The binder covered a patch formed by two helical stretches and neighbouring loops, where acidic side chains sat beside exposed hydrophobic ones. The target was a DUF4242 domain-containing protein from Actinomadura, possibly just one domain of it, and the binder was a nanobody. All structures and binding outcomes here were predicted by computer, not measured.

Target sequence: MPRYLVQRNFADGLFIPVDADGAKACLDVVEENAKHGVTWVHSYVSPDKSVSYCIYDGPSPAAIREAAQAANLPADQITEVSVLDPYFYH

Starting nanobody: QVQLVESGGGLVQAGDSLRLSCAASGRTSGIIEMGWFRQAPGKERERVASIRIFTGSTDYADSVKGRFTISRDNAKRTLYLQMNTLKPEDTAVYYCAAIFLSGKEYWGQGTQVTVSS

Computed backbone of the complex, before any changes:
Amino acid sequence: MPRYLVQRNFADGLFIPVDADGAKACLDVVEENAKHGVTWVHSYVSPDKSVSYCIYDGPSPAAIREAAQAANLPADQITEVSVLDPYFYH
Amino acid sequence: QVQLVESGGGLVQAGDSLRLSCAASGRTSGIIEMGWFRQAPGKERERVASIRIFTGSTDYADSVKGRFTISRDNAKRTLYLQMNTLKPEDTAVYYCAAIFLSGKEYWGQGTQVTVSS
């Protein structure tokens, strides 16, 4: 399964409350992604919440865009990537 | 895209009740919070009531506590505002709003509520 780095820009700031509403919202995004064969690995979010860098496994950039659109999330740049992990050299 | 359409406004007498409805359609995934806001002529828009989508936690402006109740029907994708014991100062255009996890806010076009003394 190819891996993608998805950059998302949030003009109004990513709003994920640190509570049960935020947790459930994230789970709903995961369920929506699954409909498109897209698996969320993890994300990095800037301190001001203006940008995220999300790592996804999925079949194509088109699937990533469809999942983002269905979840009402931006997908400003999608780049196919490979993992480089120090443990690969041990 | 989400679309929000308000209904239920009108002209009523002080002491009367009204129930506002807001129908949500389109792509609603990612909504964290919905609410009712109002704007009287010459005043800034103010939050009246809000509800967290998943927990149902509510919050109210002090001016409406005990008189207004926000609720939601998940099956119908409809937000309600029950307004009891209406006062002339409740006269405003009432707006439905939805706030997404992206931080994006969507607004309806509003419904007029007029309370005569």

Numbering is sequential along each chain, not an antibody scheme. Mutations were always in the nanobody, and each round was built on and compared with the working design, the best so far.

Round 1, Glu33Val + Leu101Trp, gave a large predicted loss. CDR1 Glu33 had only grazed target Phe15, whereas CDR3 Leu101 had made a backbone hydrogen bond with it and packed against target Leu73. The variant could not be placed reliably, perhaps because tryptophan was too bulky.

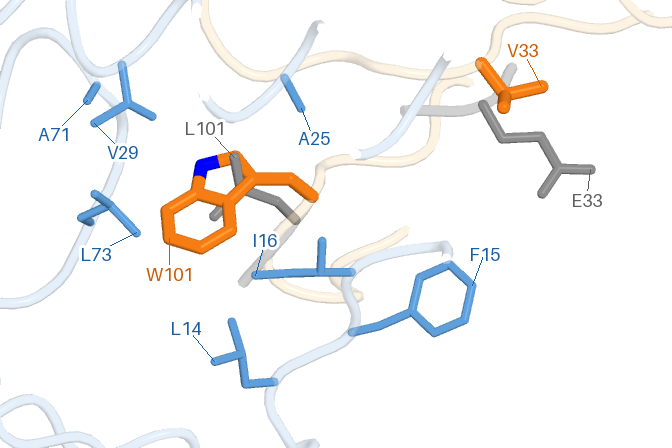
Leu101Trp + Glu33Val near target Phe15 and Leu73, with old side chains gray, new ones orange and target residues blue. These views use one predicted model apiece and draw its polar contacts as dashes; the discussion ignores those that don't recur across predictions.

In round 2, Ser29Pro + Leu101Glu, the predicted loss was again large, with no dependable binding mode. The backbone of CDR1 Ser29 had hydrogen-bonded to target Asn72. Proline may have distorted that loop, while glutamate brought charge to a hydrophobic contact.

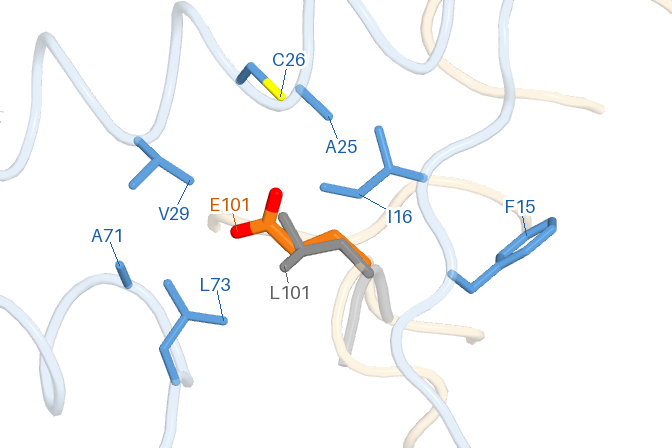
Leu101Glu, overlaid on the earlier pose, near target Phe15, Ile16 and Leu73.

Arg27Asn + Ile32Thr produced a heavy predicted loss in round 3. In CDR1, Arg27 had contacted target Gln69 and Asn72, and Ile32 had rested on target Phe15 and Pro17. No convincing complex emerged, possibly because the smaller polar replacements covered less surface.

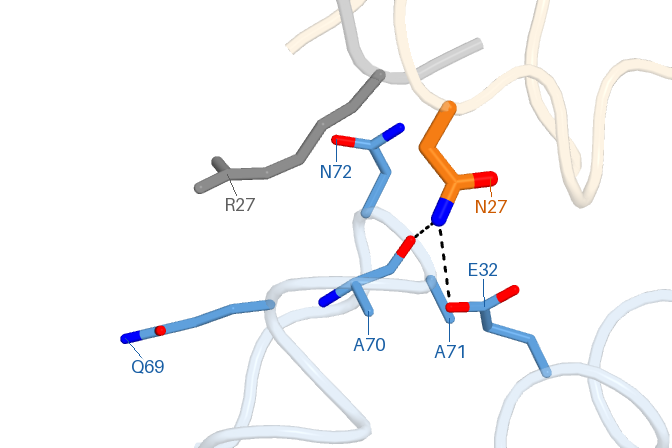
Arg27Asn with target Gln69 and Asn72.

Round 4 tried Ser29Asp + Arg52Lys, for a steep predicted loss and an uncertain placement. CDR2 Arg52 had lain against target Pro17 and formed salt bridges with target Asp19 and Asp21. Lysine kept the charge but lacked the flat guanidinium group that can engage several partners, and aspartate added negative charge facing an acidic surface.

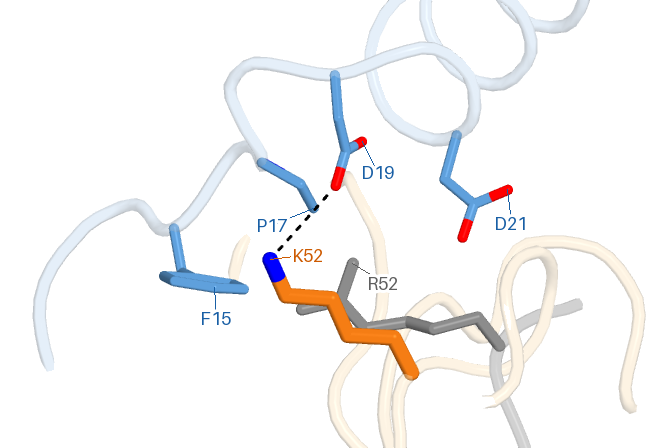
Arg52Lys with target Pro17, Asp19 and Asp21.

Ile32Phe + Arg52His, in round 5, was another large predicted loss without a trustworthy pose. Histidine is shorter than arginine and mostly neutral, so it probably could not replace the salt bridges. Phenylalanine may also have crowded target Phe15 and Pro17.

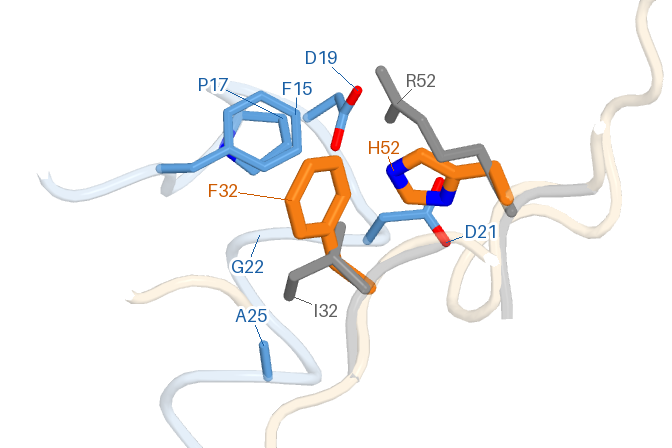
Ile32Phe + Arg52His, overlaid on the earlier pose, near target Phe15, Pro17, Asp19 and Asp21.

Round 6 paired Leu101Asp + Ser102Ala, and the predicted loss was severe. These CDR3 residues had packed on target Leu73 and Phe10, respectively. The variant found no settled position, which would fit a charge being unwelcome among hydrophobic neighbours.

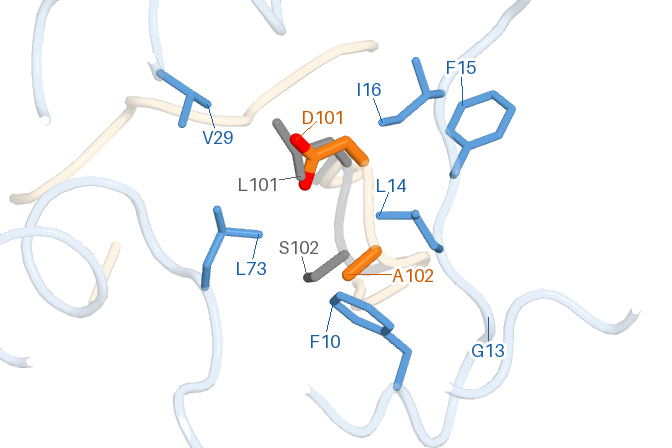
Leu101Asp + Ser102Ala, overlaid on the earlier pose, near target Phe10, Phe15 and Leu73.

With Phe54Met + Ser102Asn, round 7 brought a major predicted loss and no reliable docking. The CDR2 Phe54 ring had lain along target Asp21, Lys24, Ala25 and Asp28. Flexible methionine may have covered that helix poorly, or asparagine may have fitted badly against target Phe10.

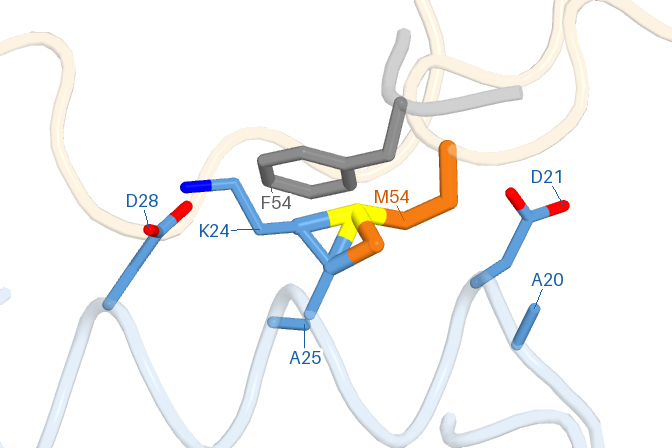
Phe54Met with target Asp21, Lys24, Ala25 and Asp28.

Round 8, Ser29Arg + Ile53Lys, gave a predicted gain and became the working design. Arg29 kept the backbone bond to target Asn72, packed on target Ala71 and formed salt bridges with target Asp28 and Glu32, despite the like charge of target Lys35 nearby. CDR2 Lys53, like the isoleucine before it, only brushed target Asp21. The contacts therefore pointed to Arg29, although it was not tested alone. Binder Leu101 also shifted from target Leu73 to Ile16.

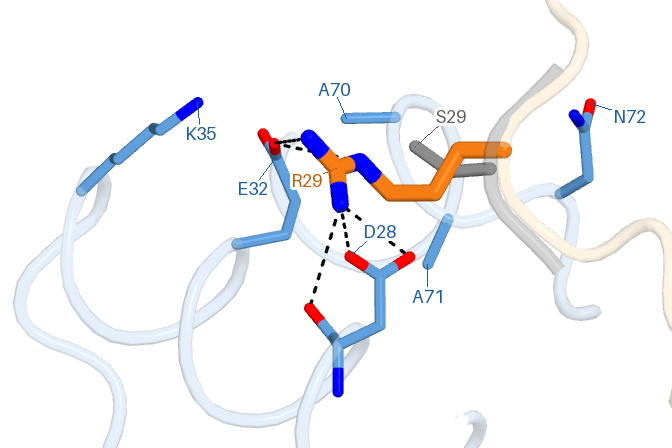
Ser29Arg with target Asp28, Glu32, Lys35 and Asn72.

Gly30Leu + Arg52Gln led to a large predicted loss in round 9, leaving no interpretable interface. CDR1 Gly30 had scarcely reached target Ala71, and leucine added bulk there. Neutral glutamine could not have kept the salt bridges to target Asp19 and Asp21.

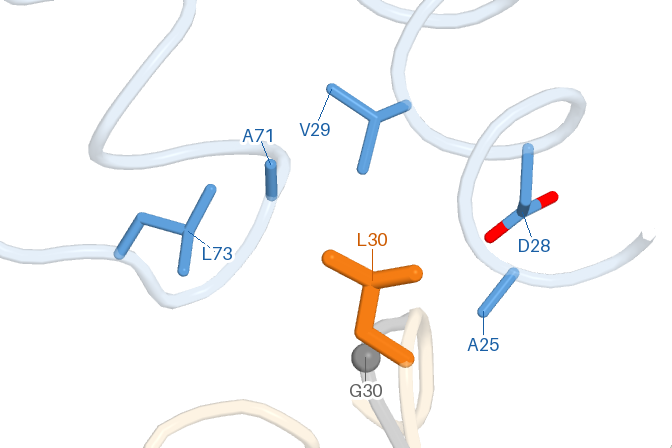
Gly30Leu with target Ala25, Val29, Ala71 and Leu73.

Round 10, Ser102Ile + Gly103Ala, also ended in a large predicted loss. Ile102 still packed on target Phe10, and Ala103 now pressed on target Asp12, which glycine had only skimmed. However, binder Arg27 lost its hold on target Gln69 and Asn72, suggesting that extra bulk in CDR3 had shifted the nanobody.

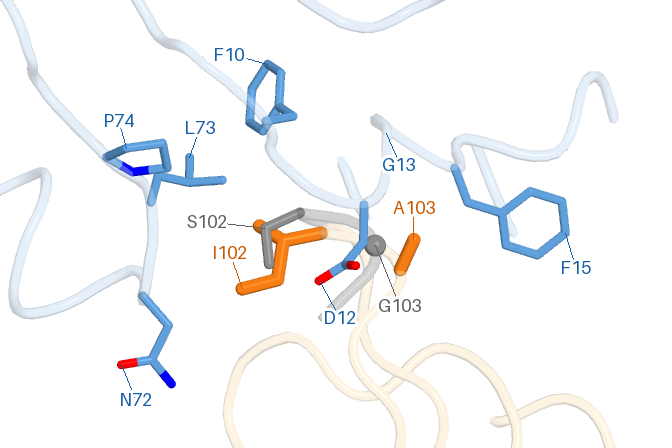
Ser102Ile + Gly103Ala with target Phe10, Asp12 and Phe15.

For Phe54Pro + Lys104Arg in round 11, the result was a sharp predicted loss. Pro54 touched target Asp21 and Lys24 but no longer Ala25 or Asp28, and its backbone bond moved from Asp21 to Lys24. CDR3 position 104 stayed peripheral, so the missing ring was the likelier cause.

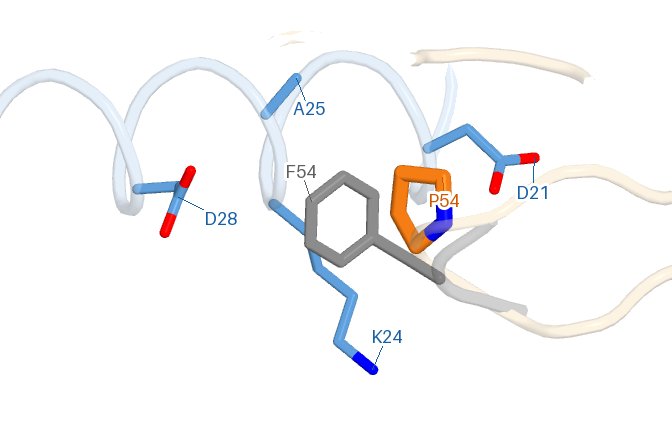
Phe54Pro with target Asp21, Lys24, Ala25 and Asp28.

Round 12, Thr28Leu + Lys104Ser, left predicted binding essentially unchanged, and the working design stayed. CDR1 position 28 went from grazing target Asn72 to no stable contact, while Ser104 remained at the fringe of target Asp12. Neither position seemed to contribute much.

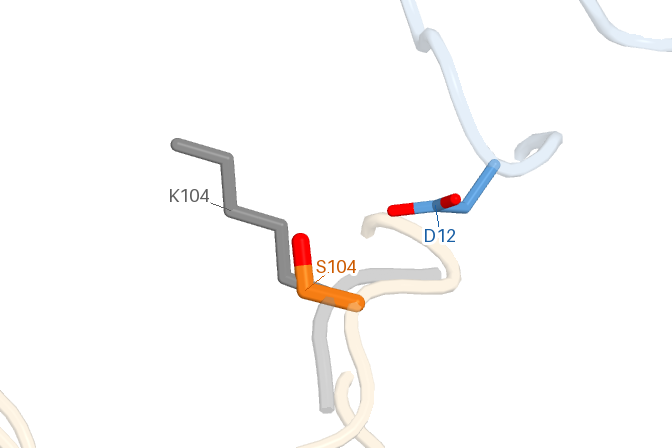
Lys104Ser with target Asp12.

In round 13, Gly30Leu + Ser57Arg yielded a predicted gain, and both were carried forward. Leu30 packed against target Ala25, Asp28, Val29 and Leu73, apparently filling a largely hydrophobic space that glycine had left empty. CDR2 Arg57 made a salt bridge with target Asp19, where serine had made no lasting contact. Either could have helped, and the tolerance of Leu30 here implicated Arg52Gln in round 9. Binder Phe54, meanwhile, lost touch with target Asp28.

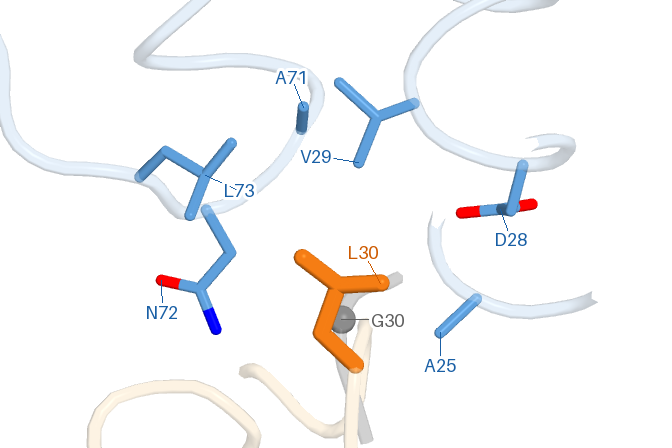
Gly30Leu with target Ala25, Asp28, Val29 and Leu73.

Phe54Tyr + Ser102Thr made round 14 a predicted gain and the new working design. Tyr54 kept the ring's contacts along the helix, regained packing on target Asp28 and added a hydrogen bond to it, presumably through its hydroxyl. Thr102 sat on target Phe10 as serine had. The new bond was a plausible explanation, but the two mutations were not separated.

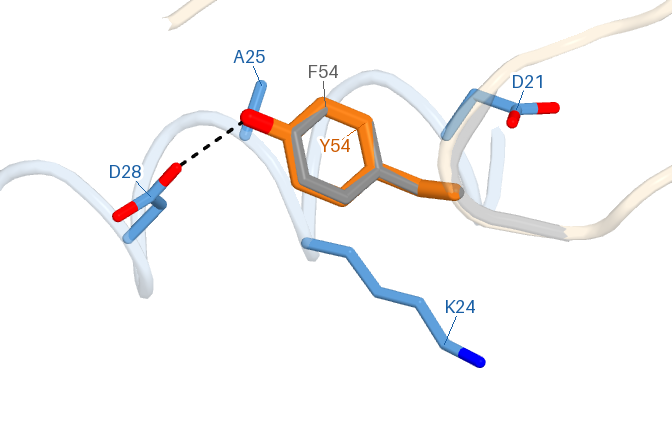
Phe54Tyr with target Asp21, Lys24, Ala25 and Asp28.

Round 15 combined Arg27Ser + Phe100Ile, at a large predicted loss. Arg27 had packed on target Gln69 and Asn72 and hydrogen-bonded to the Gln69 backbone, but serine held none of this. Binder Arg29 also lost contacts with target Ala71 and Asn72. CDR3 position 100 was marginal before and after, so a loosened CDR1 seemed the better explanation.

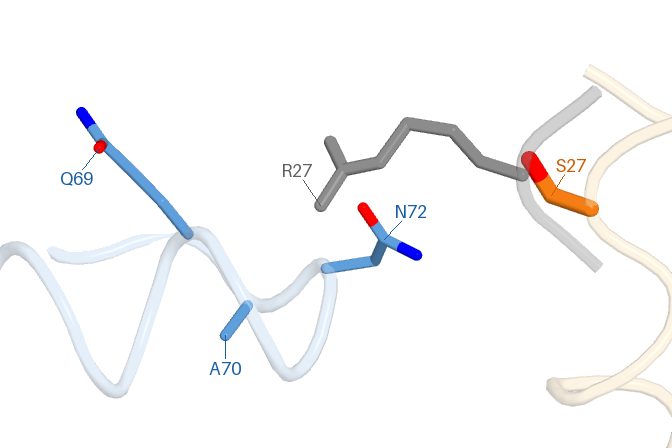
Arg27Ser with target Gln69, Ala70 and Asn72.

A large predicted loss followed Arg52Leu + Thr55Tyr in round 16. Leu52 still touched target Asp21 but gave up the salt bridges and the packing on target Pro17. CDR2 Tyr55 reached target Lys24 yet lacked threonine's side-chain hydrogen bond to Asp21. The added packing apparently could not replace the polar bonds.

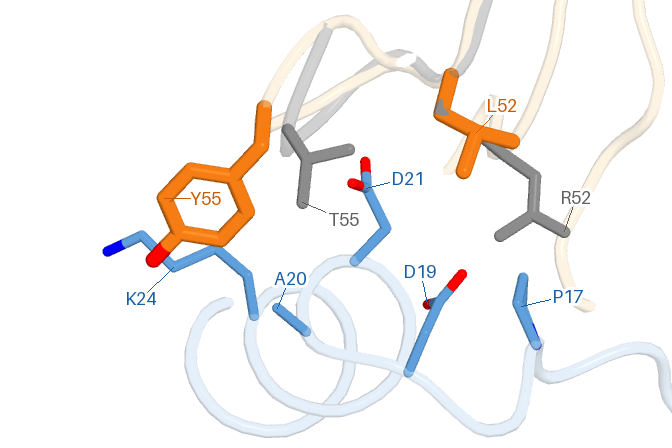
Arg52Leu + Thr55Tyr with target Pro17, Asp19, Asp21 and Lys24.

Round 17, Arg52His + Tyr54Thr, came out as a heavy predicted loss with no credible pose. It removed both the arginine that engaged target Asp19 and Asp21 and the ring that extended to target Asp28, and either change might have sufficed.

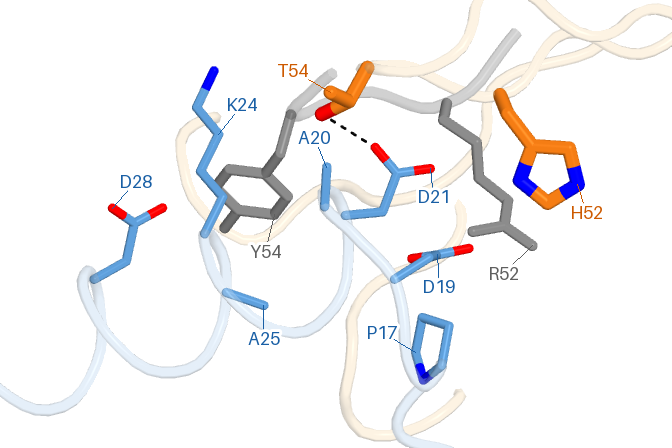
Arg52His + Tyr54Thr with target Asp19, Asp21, Lys24 and Asp28.

Arg29Glu + Tyr54Ile gave a large predicted loss in round 18. Glu29 barely reached target Asp28, and the salt bridges were gone, as expected from a charge reversal beside acidic residues. Ile54 packed on target Ala20, Asp21 and Lys24 but fell short of Ala25 and Asp28. Binder Leu30 also lost its packing on target Asp28 and Val29.

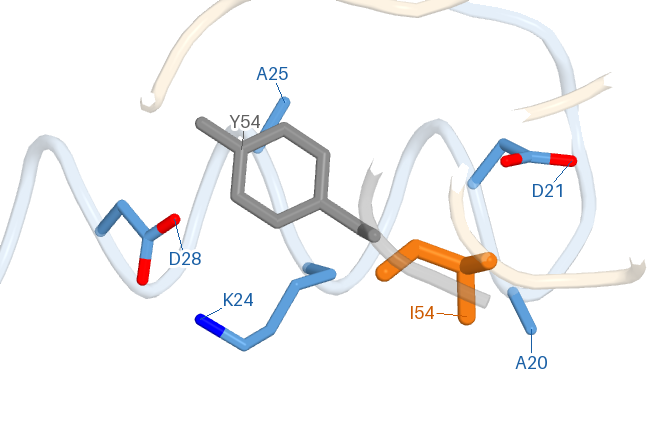
Tyr54Ile with target Ala20, Asp21, Lys24 and Asp28.

The best design overall came from round 14 and carried Ser29Arg + Gly30Leu + Ile53Lys + Phe54Tyr + Ser57Arg + Ser102Thr. It showed a large predicted gain over the start, with a confidently modelled interface.

Final nanobody: QVQLVESGGGLVQAGDSLRLSCAASGRTRLIIEMGWFRQAPGKERERVASIRKYTGRTDYADSVKGRFTISRDNAKRTLYLQMNTLKPEDTAVYYCAAIFLTGKEYWGQGTQVTVSS

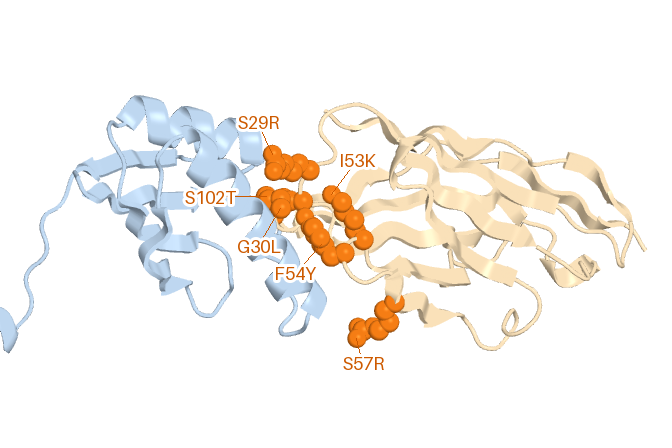
The final complex, with the target pale blue, the nanobody pale orange and side chains that differ from the start as orange spheres.

Because mutations came in pairs, the lessons for single positions were inferences. The predictions favored arginines facing the acidic patches: binder Arg52 at target Asp19 and Asp21, Arg57 at Asp19, and Arg29 at Asp28 and Glu32. They also favored the long reach of binder Arg27 to target Gln69 and Asn72. Along the helix, the preference was for an aromatic ring at binder 54, with tyrosine able to bond to target Asp28, and a small hydrogen-bonding threonine at 55.

The hydrophobic surface was best served by binder Leu30 against target Val29 and Leu73, Ile32 and Ile99 on target Phe15, and Leu101 against target Leu14 and Ile16. Serine or threonine at binder 102 suited target Phe10. The changes to avoid, going by these predictions, were replacing Arg52 (even with lysine), shortening Arg27, removing the ring at 54, putting acids at 29 or 101, and adding large side chains at 101 or 102.